Editing an antibody Fv against flagellar protein FlbD

Target, flagellar protein FlbD: MIEVTRLNGKGFMLNALHIEQIESFPDTTITLANGKKFVVKENEDQLQEKIISFYRKIQVISLNQGIEEFE

Starting Fv, numbered sequentially along each chain: VH: EVQLVESGAEVKKPGSSVKVSCKASGGSIRYLIISWVRQAPGQGLEWMGRITLFPVSTRYAQKFQGRVTITADESTSTAYMELSSLRSEDTAVYYCARLIFRDGQAIMSYWGQGTTVTVSS VL: QSALTQPASVSGSLGQSVTISCTGTSSDIRDDFKASWYQQHPGKAPNLMIYDTKRRRGVSNRFSGSKSGNTASLTISGLQAEDEADYYCSSSTKNTRTVFGGGTKLTVL

All structures and effects on binding described here are computed predictions, not measurements.

Trial 1. VH P55G/VL R56S was predicted to make the Fv far less potent at binding than the starting design. VH P55 had rested against target I19, I22 and I51, while VL R56 had lain against target E68 and F70 and formed a salt bridge with E68. The variant could not be placed reliably on the target. Losing either the hydrophobic contact or the charge pair could explain the result, and neither edit was kept.

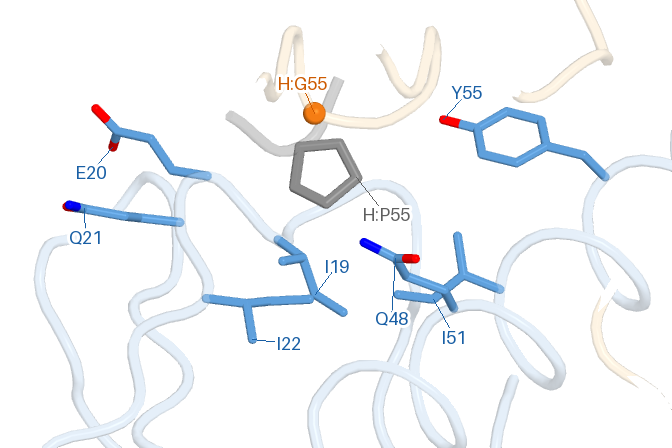
VH P55G near target I19, I22 and I51, with the old side chain in gray, the new one in orange and target residues in blue. The close-ups each come from a single predicted structure, whose polar contacts are dashed; only those that persist from model to model count as bonds in the text.

Trial 2. The VH F54L/F101L variant was expected to bind less strongly than the starting design. VH F54 had made a backbone hydrogen bond to target Y55, and VH F101 had covered target D45, Q48 and E49. The new contacts were uncertain, but leucine may have filled one or both sites less well than a broad aromatic ring. Both phenylalanines stayed.

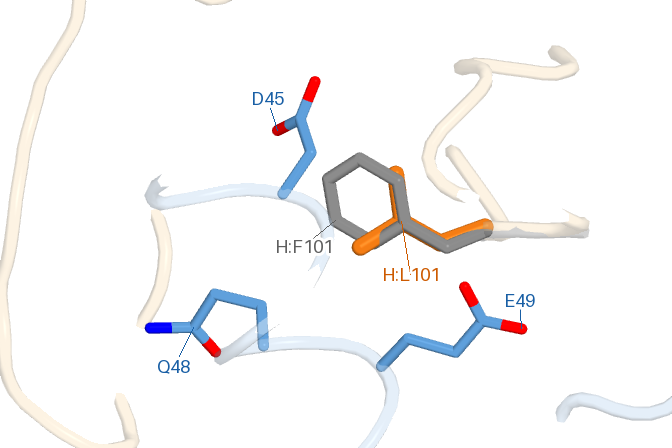
VH F101L beside target D45, Q48 and E49.

Trial 3. With VL S92H, the predicted grip on the target was looser than before. This CDR-L3 serine had only grazed target D45, and no dependable binding position emerged for the variant. Histidine may have been too bulky here, although the contacts did not establish a cause. The edit was dropped.

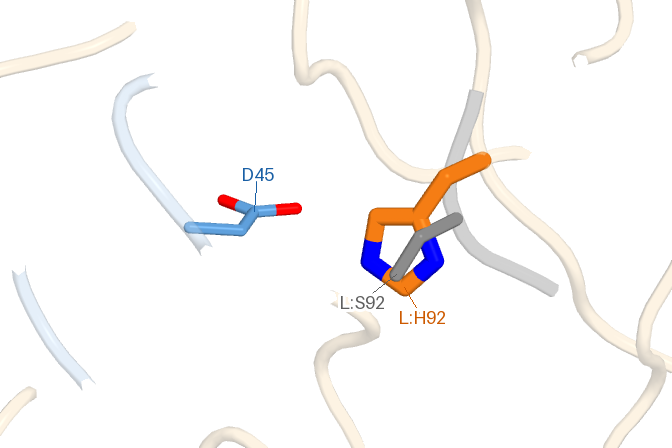
VL S92H beside target D45.

Trial 4. VH R50G weakened predicted binding. The CDR-H2 arginine had formed a salt bridge with target D45, which glycine has no side chain to supply. The variant's placement was unclear, but leaving that acid without this partner was a plausible cost. The starting design remained the best design so far.

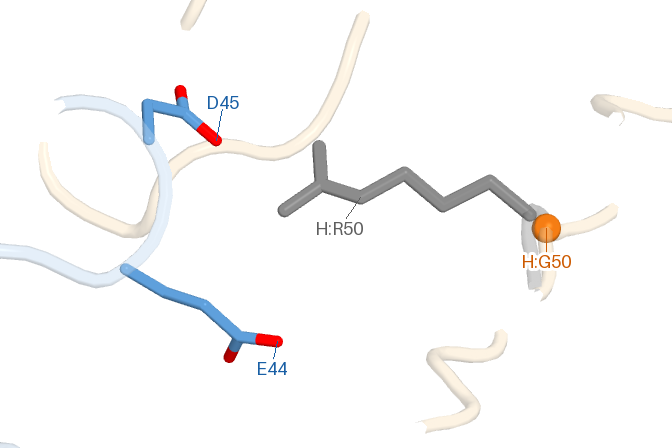
VH R50G near target E44 and D45, with the variant overlaid on the earlier design's pose.

Trial 5. VH F54L alone was predicted to render the Fv less potent at binding, and was set aside. No reliable complex showed whether the backbone hydrogen bond to target Y55 survived. Since leucine offers the same backbone groups, the loss more likely arose from the ring's size or shape.

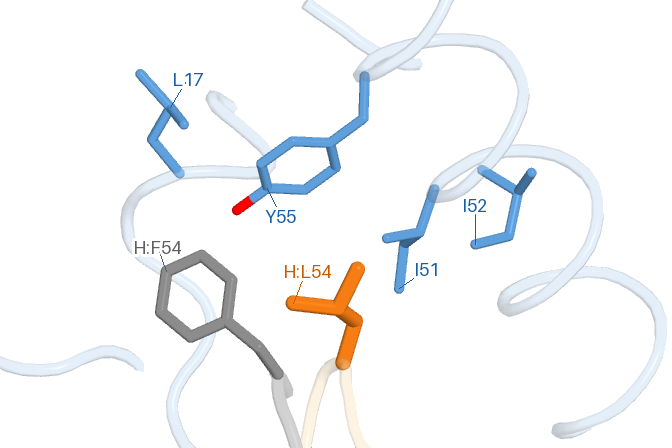
VH F54L among target L17, I51, I52 and Y55.

Trial 6. The VH Q105R/VL R57V variant was predicted to bind more strongly, and became the best design so far. VL V57 gave up the arginine's salt bridge with target E69, but kept the backbone hydrogen bond and packing there and added contact with target F70. Valine's branched hydrocarbon may have suited that ring. VH position 105 made no lasting target contact before or after, though arginine might have helped through general attraction to an acidic target. The two contributions could not be separated.

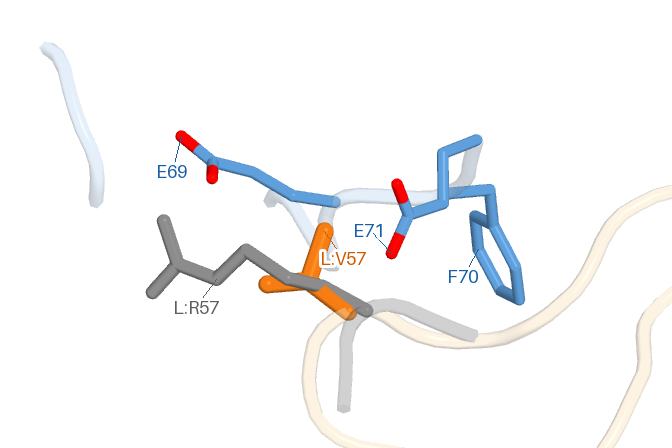
VL R57V alongside target E69, F70 and E71.

Trial 7. With VH S109N, the modelled grip was tighter than before. Serine had simply rested against target E68, whereas asparagine also formed a hydrogen bond with it, presumably because its amide reached farther. Nearby in CDR-H3, VH I107 gained contact with target F70. The edit was carried forward into the best design so far.

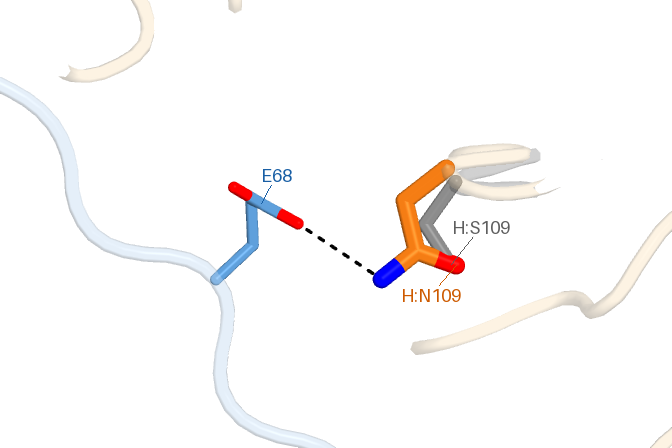
VH S109N beside target E68.

Trial 8. VH R50W/VL V57M greatly weakened predicted binding and was discarded. Tryptophan removed the charge paired with target D45, while methionine replaced the valine lying against target E69 and F70. The new arrangement could not be resolved with confidence. As with VH R50G, the missing salt bridge was a likely factor, but added bulk at either site could also have mattered.

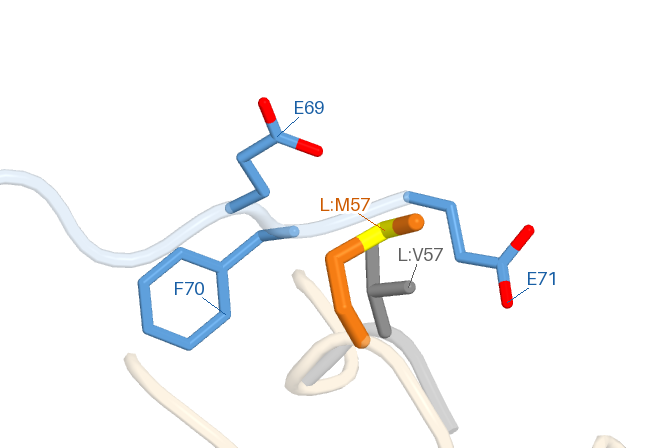
VL V57M near target E69, F70 and E71, with the variant overlaid on the earlier design's pose.

Trial 9. VH L32V was predicted to leave the Fv less potent at binding than the best design so far. Both side chains only brushed target Q65. Elsewhere, VH P55 gained contact with target Q21, while the VH F54 hydrogen bond to target Y55 and the VL R30 salt bridge with target D45 disappeared. The local contacts did not explain the loss, which may have reflected a shift in the loops. Leucine was retained.

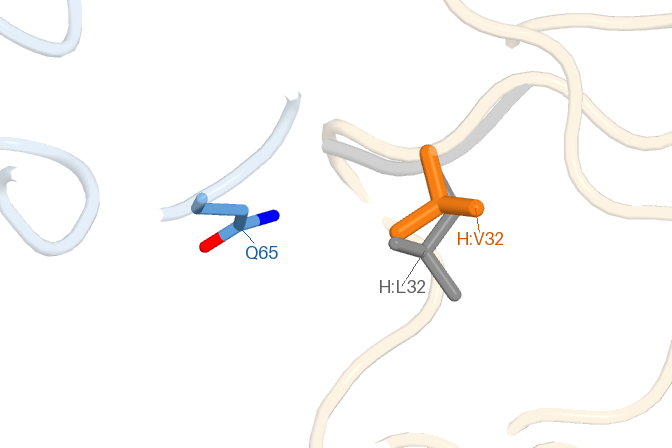
VH L32V beside target Q65.

Trial 10. The VH F101H/VL S92N variant was expected to bind about as strongly as the best design so far. VH H101 formed a hydrogen bond with target D45 but no longer lay against target Q48, and VL N92, like serine, hardly met D45. VH I33 and R50 picked up contacts with target Q48, and VL T96 bonded to the backbone of target E44. However, the VH T52 and F54 hydrogen bonds and the VL R30 salt bridge were lost. Gains and losses apparently cancelled, and the edits were not adopted.

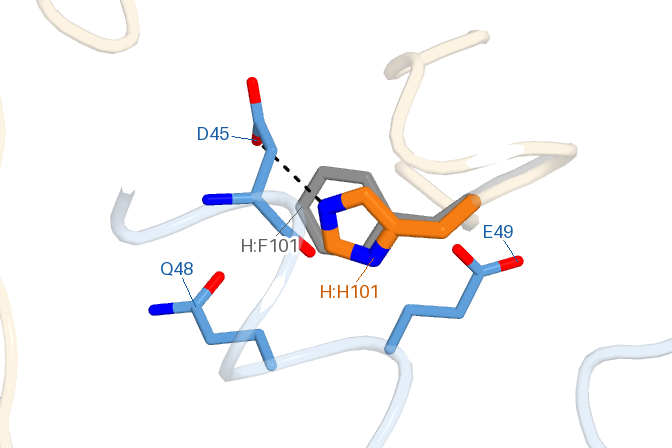
VH F101H beside target D45, Q48 and E49.

Trial 11. With VH V56L/VL R55K, the expected grip was no tighter or looser than before. Both positions kept their backbone hydrogen bonds, VH L56 with target E20 and I22, and VL K55 with target E71. Leucine added contact with target Q21, and lysine added packing and a salt bridge with E71, while VH T52 lost its bond to target Q48. These conservative edits seemed tolerated, but were not carried forward.

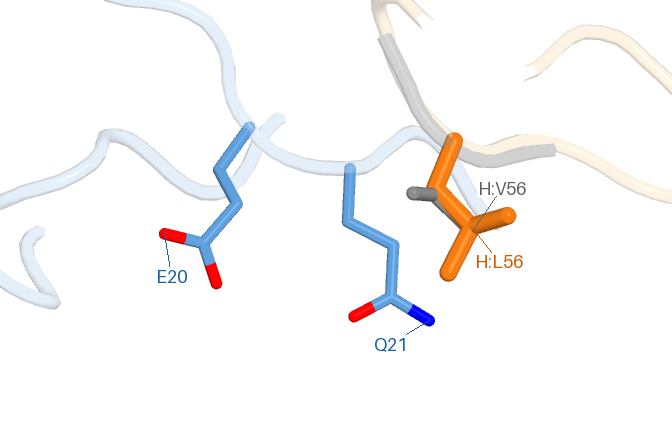
VH V56L beside target E20 and Q21.

Trial 12. VH Y31L/VL K54F sharply weakened computed binding and was rejected. VH Y31 had spanned a hydrophobic patch of target Y55, V60 and I61, and VL K54 had lain along target F70 and E71. With no trustworthy placement for the variant, the cause remained open. Leucine may have covered the patch poorly, or removing lysine's charge beside an acid may have been costly.

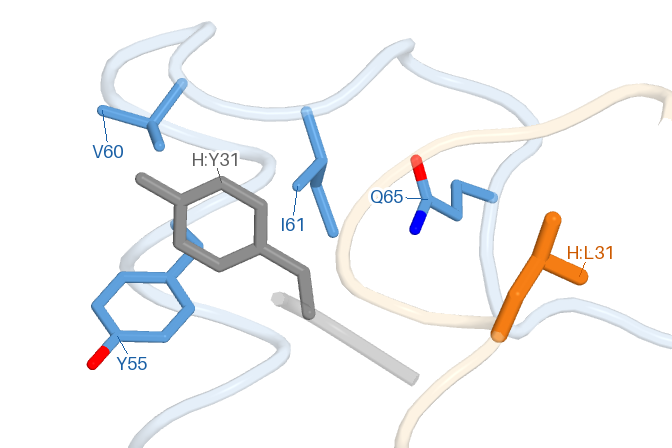
VH Y31L near target Y55, V60 and I61, with the variant overlaid on the earlier design's pose.

Trial 13. VL R55S was predicted to make the Fv far less potent at binding, so arginine stayed. This position had paired with target E71 backbone to backbone, and the variant's contacts could not be assigned. Serine could in principle make the same bond. Because lysine had been tolerated in trial 11, a long, positive side chain seemed to matter near the target's acidic end.

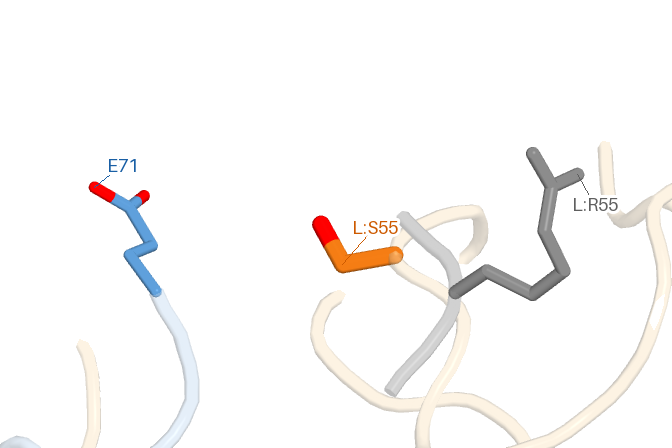
VL R55S beside target E71.

Trial 14. The VH F54L/R59N variant was expected to bind much less strongly and was not kept. In the best design so far, VH F54 both touched and hydrogen bonded to target Y55, and VH R59 lay against target E44. The variant had no well-defined position on the target. VH F54L had already been unfavorable alone in the starting design, and a shorter, neutral residue beside target E44 may have added to the loss.

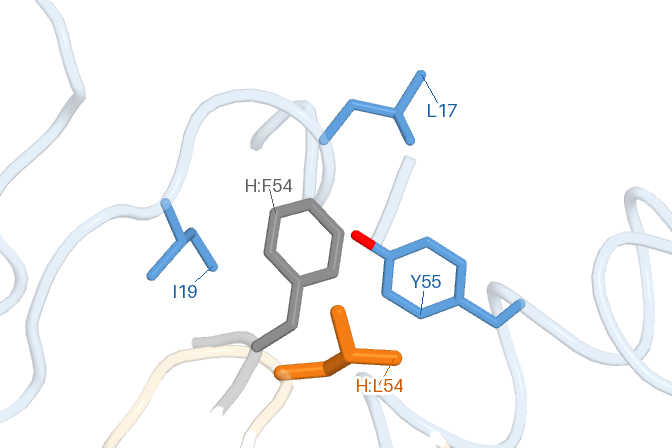
VH F54L near target L17, I19 and Y55.

Trial 15. With VH F54M/V56T, the predicted grip was looser than before. VH M54 preserved the packing and backbone bond with target Y55, VH T56 preserved the backbone bonds with target E20 and I22, and VH P55 gained contact with target Q21. The contacts thus offered no clear explanation. A flexible chain replacing a ring, or a hydroxyl replacing a methyl, may have suited this largely hydrophobic area less well. Both edits were dropped.

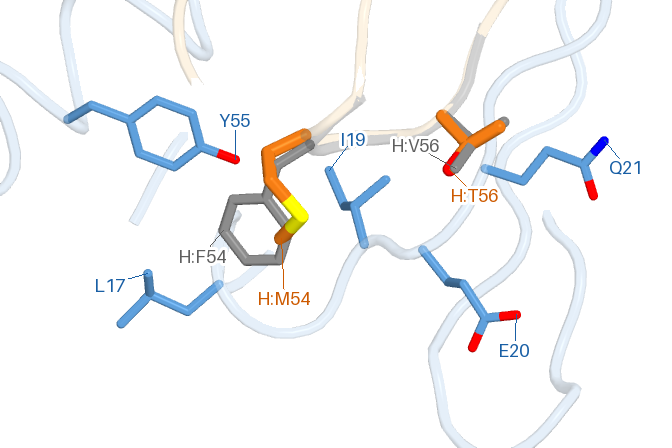
VH F54M/V56T near target L17, I19, E20, Q21 and Y55.

Trial 16. VH Y110F/VL R56M greatly weakened modelled binding and was discarded. VL M56 still lay against target E68 and F70 but could not form the salt bridge with E68, and VH F110 lost tyrosine's faint contact with that acid. VL L48 also left target F70. New bonds from VH R102 to the target E68 backbone and from VL R55 to target E71 did not compensate. Together with trial 1, this suggested a need for charge at VL position 56, although neither trial isolated it.

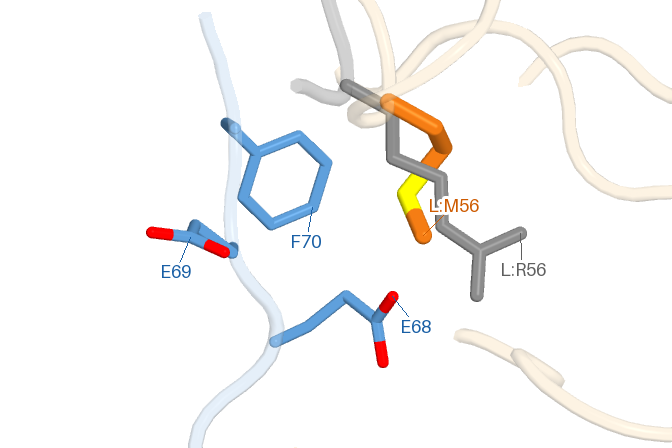
VL R56M beside target E68, E69 and F70.

Trial 17. VH T52S/VL T96S was predicted to render the Fv more potent at binding than the best design so far, and both edits were kept. VH S52 retained the hydrogen bond to target Q48. VL T96 had rested against target N43, E44 and D45, whereas serine stayed against the latter two and hydrogen bonded to their backbone. VH V56, VH F101 and VL R30 gained contacts with target Q21, I52 and Q46, respectively, while the VH F54 backbone bond and VL R30 salt bridge were lost. Removing a methyl group at one or both sites may have allowed a closer fit.

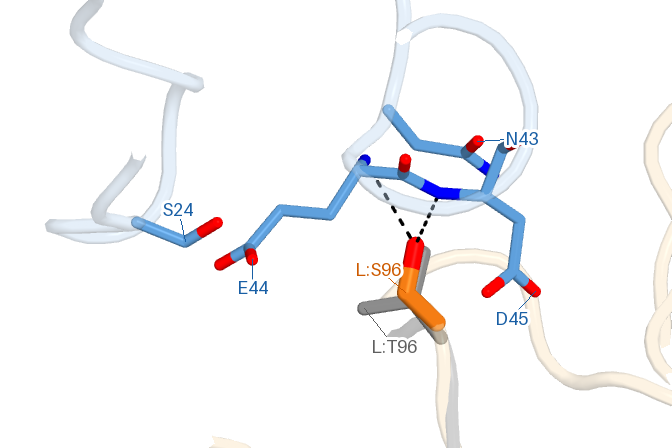
VL T96S near target S24, N43, E44 and D45.

The best design overall carried VH T52S/Q105R/S109N and VL R57V/T96S. It was predicted to bind far better than the starting design, with moderate confidence in its modelled interface.

Final Fv: VH: EVQLVESGAEVKKPGSSVKVSCKASGGSIRYLIISWVRQAPGQGLEWMGRISLFPVSTRYAQKFQGRVTITADESTSTAYMELSSLRSEDTAVYYCARLIFRDGRAIMNYWGQGTTVTVSS VL: QSALTQPASVSGSLGQSVTISCTGTSSDIRDDFKASWYQQHPGKAPNLMIYDTKRRVGVSNRFSGSKSGNTASLTISGLQAEDEADYYCSSSTKNSRTVFGGGTKLTVL

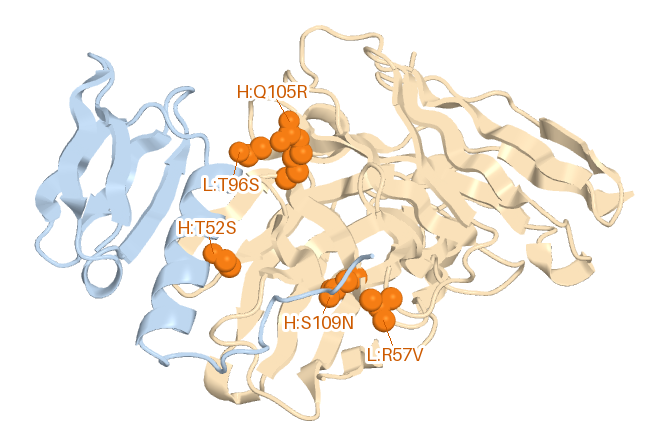
The final complex, with the target in pale blue, the Fv in pale orange and side chains that differ from the start as orange spheres.

Along the target's acidic end, E68 to E71, the predictions favored backbone pairing through VL positions 55 and 57, with arginine or lysine at VL 55 and arginine at VL 56. They also favored asparagine at VH 109 as a hydrogen bond partner for target E68, and a compact valine at VL 57 against target F70, the latter adopted together with VH Q105R. Around target E44, D45 and Q48, the preferred design combined arginines at VH 50 and 59 with small hydroxyl side chains at VH 52 and VL 96 and a ring at VH 101.

For the target's hydrophobic surface, including I19, I22, I51, Y55, V60 and I61, the predictions favored keeping aromatic rings at VH 31 and 54 and proline at VH 55, with valine or leucine at VH 56 pairing with the target backbone. Single edits argued against removing the positive side chains at VH 50 or VL 55, replacing VH F54 with leucine, shortening VH L32 or placing histidine at VL 92. The cautions against replacing VH Y31, P55 and R59 or VL K54 and R56 were less certain, because they rested on paired edits.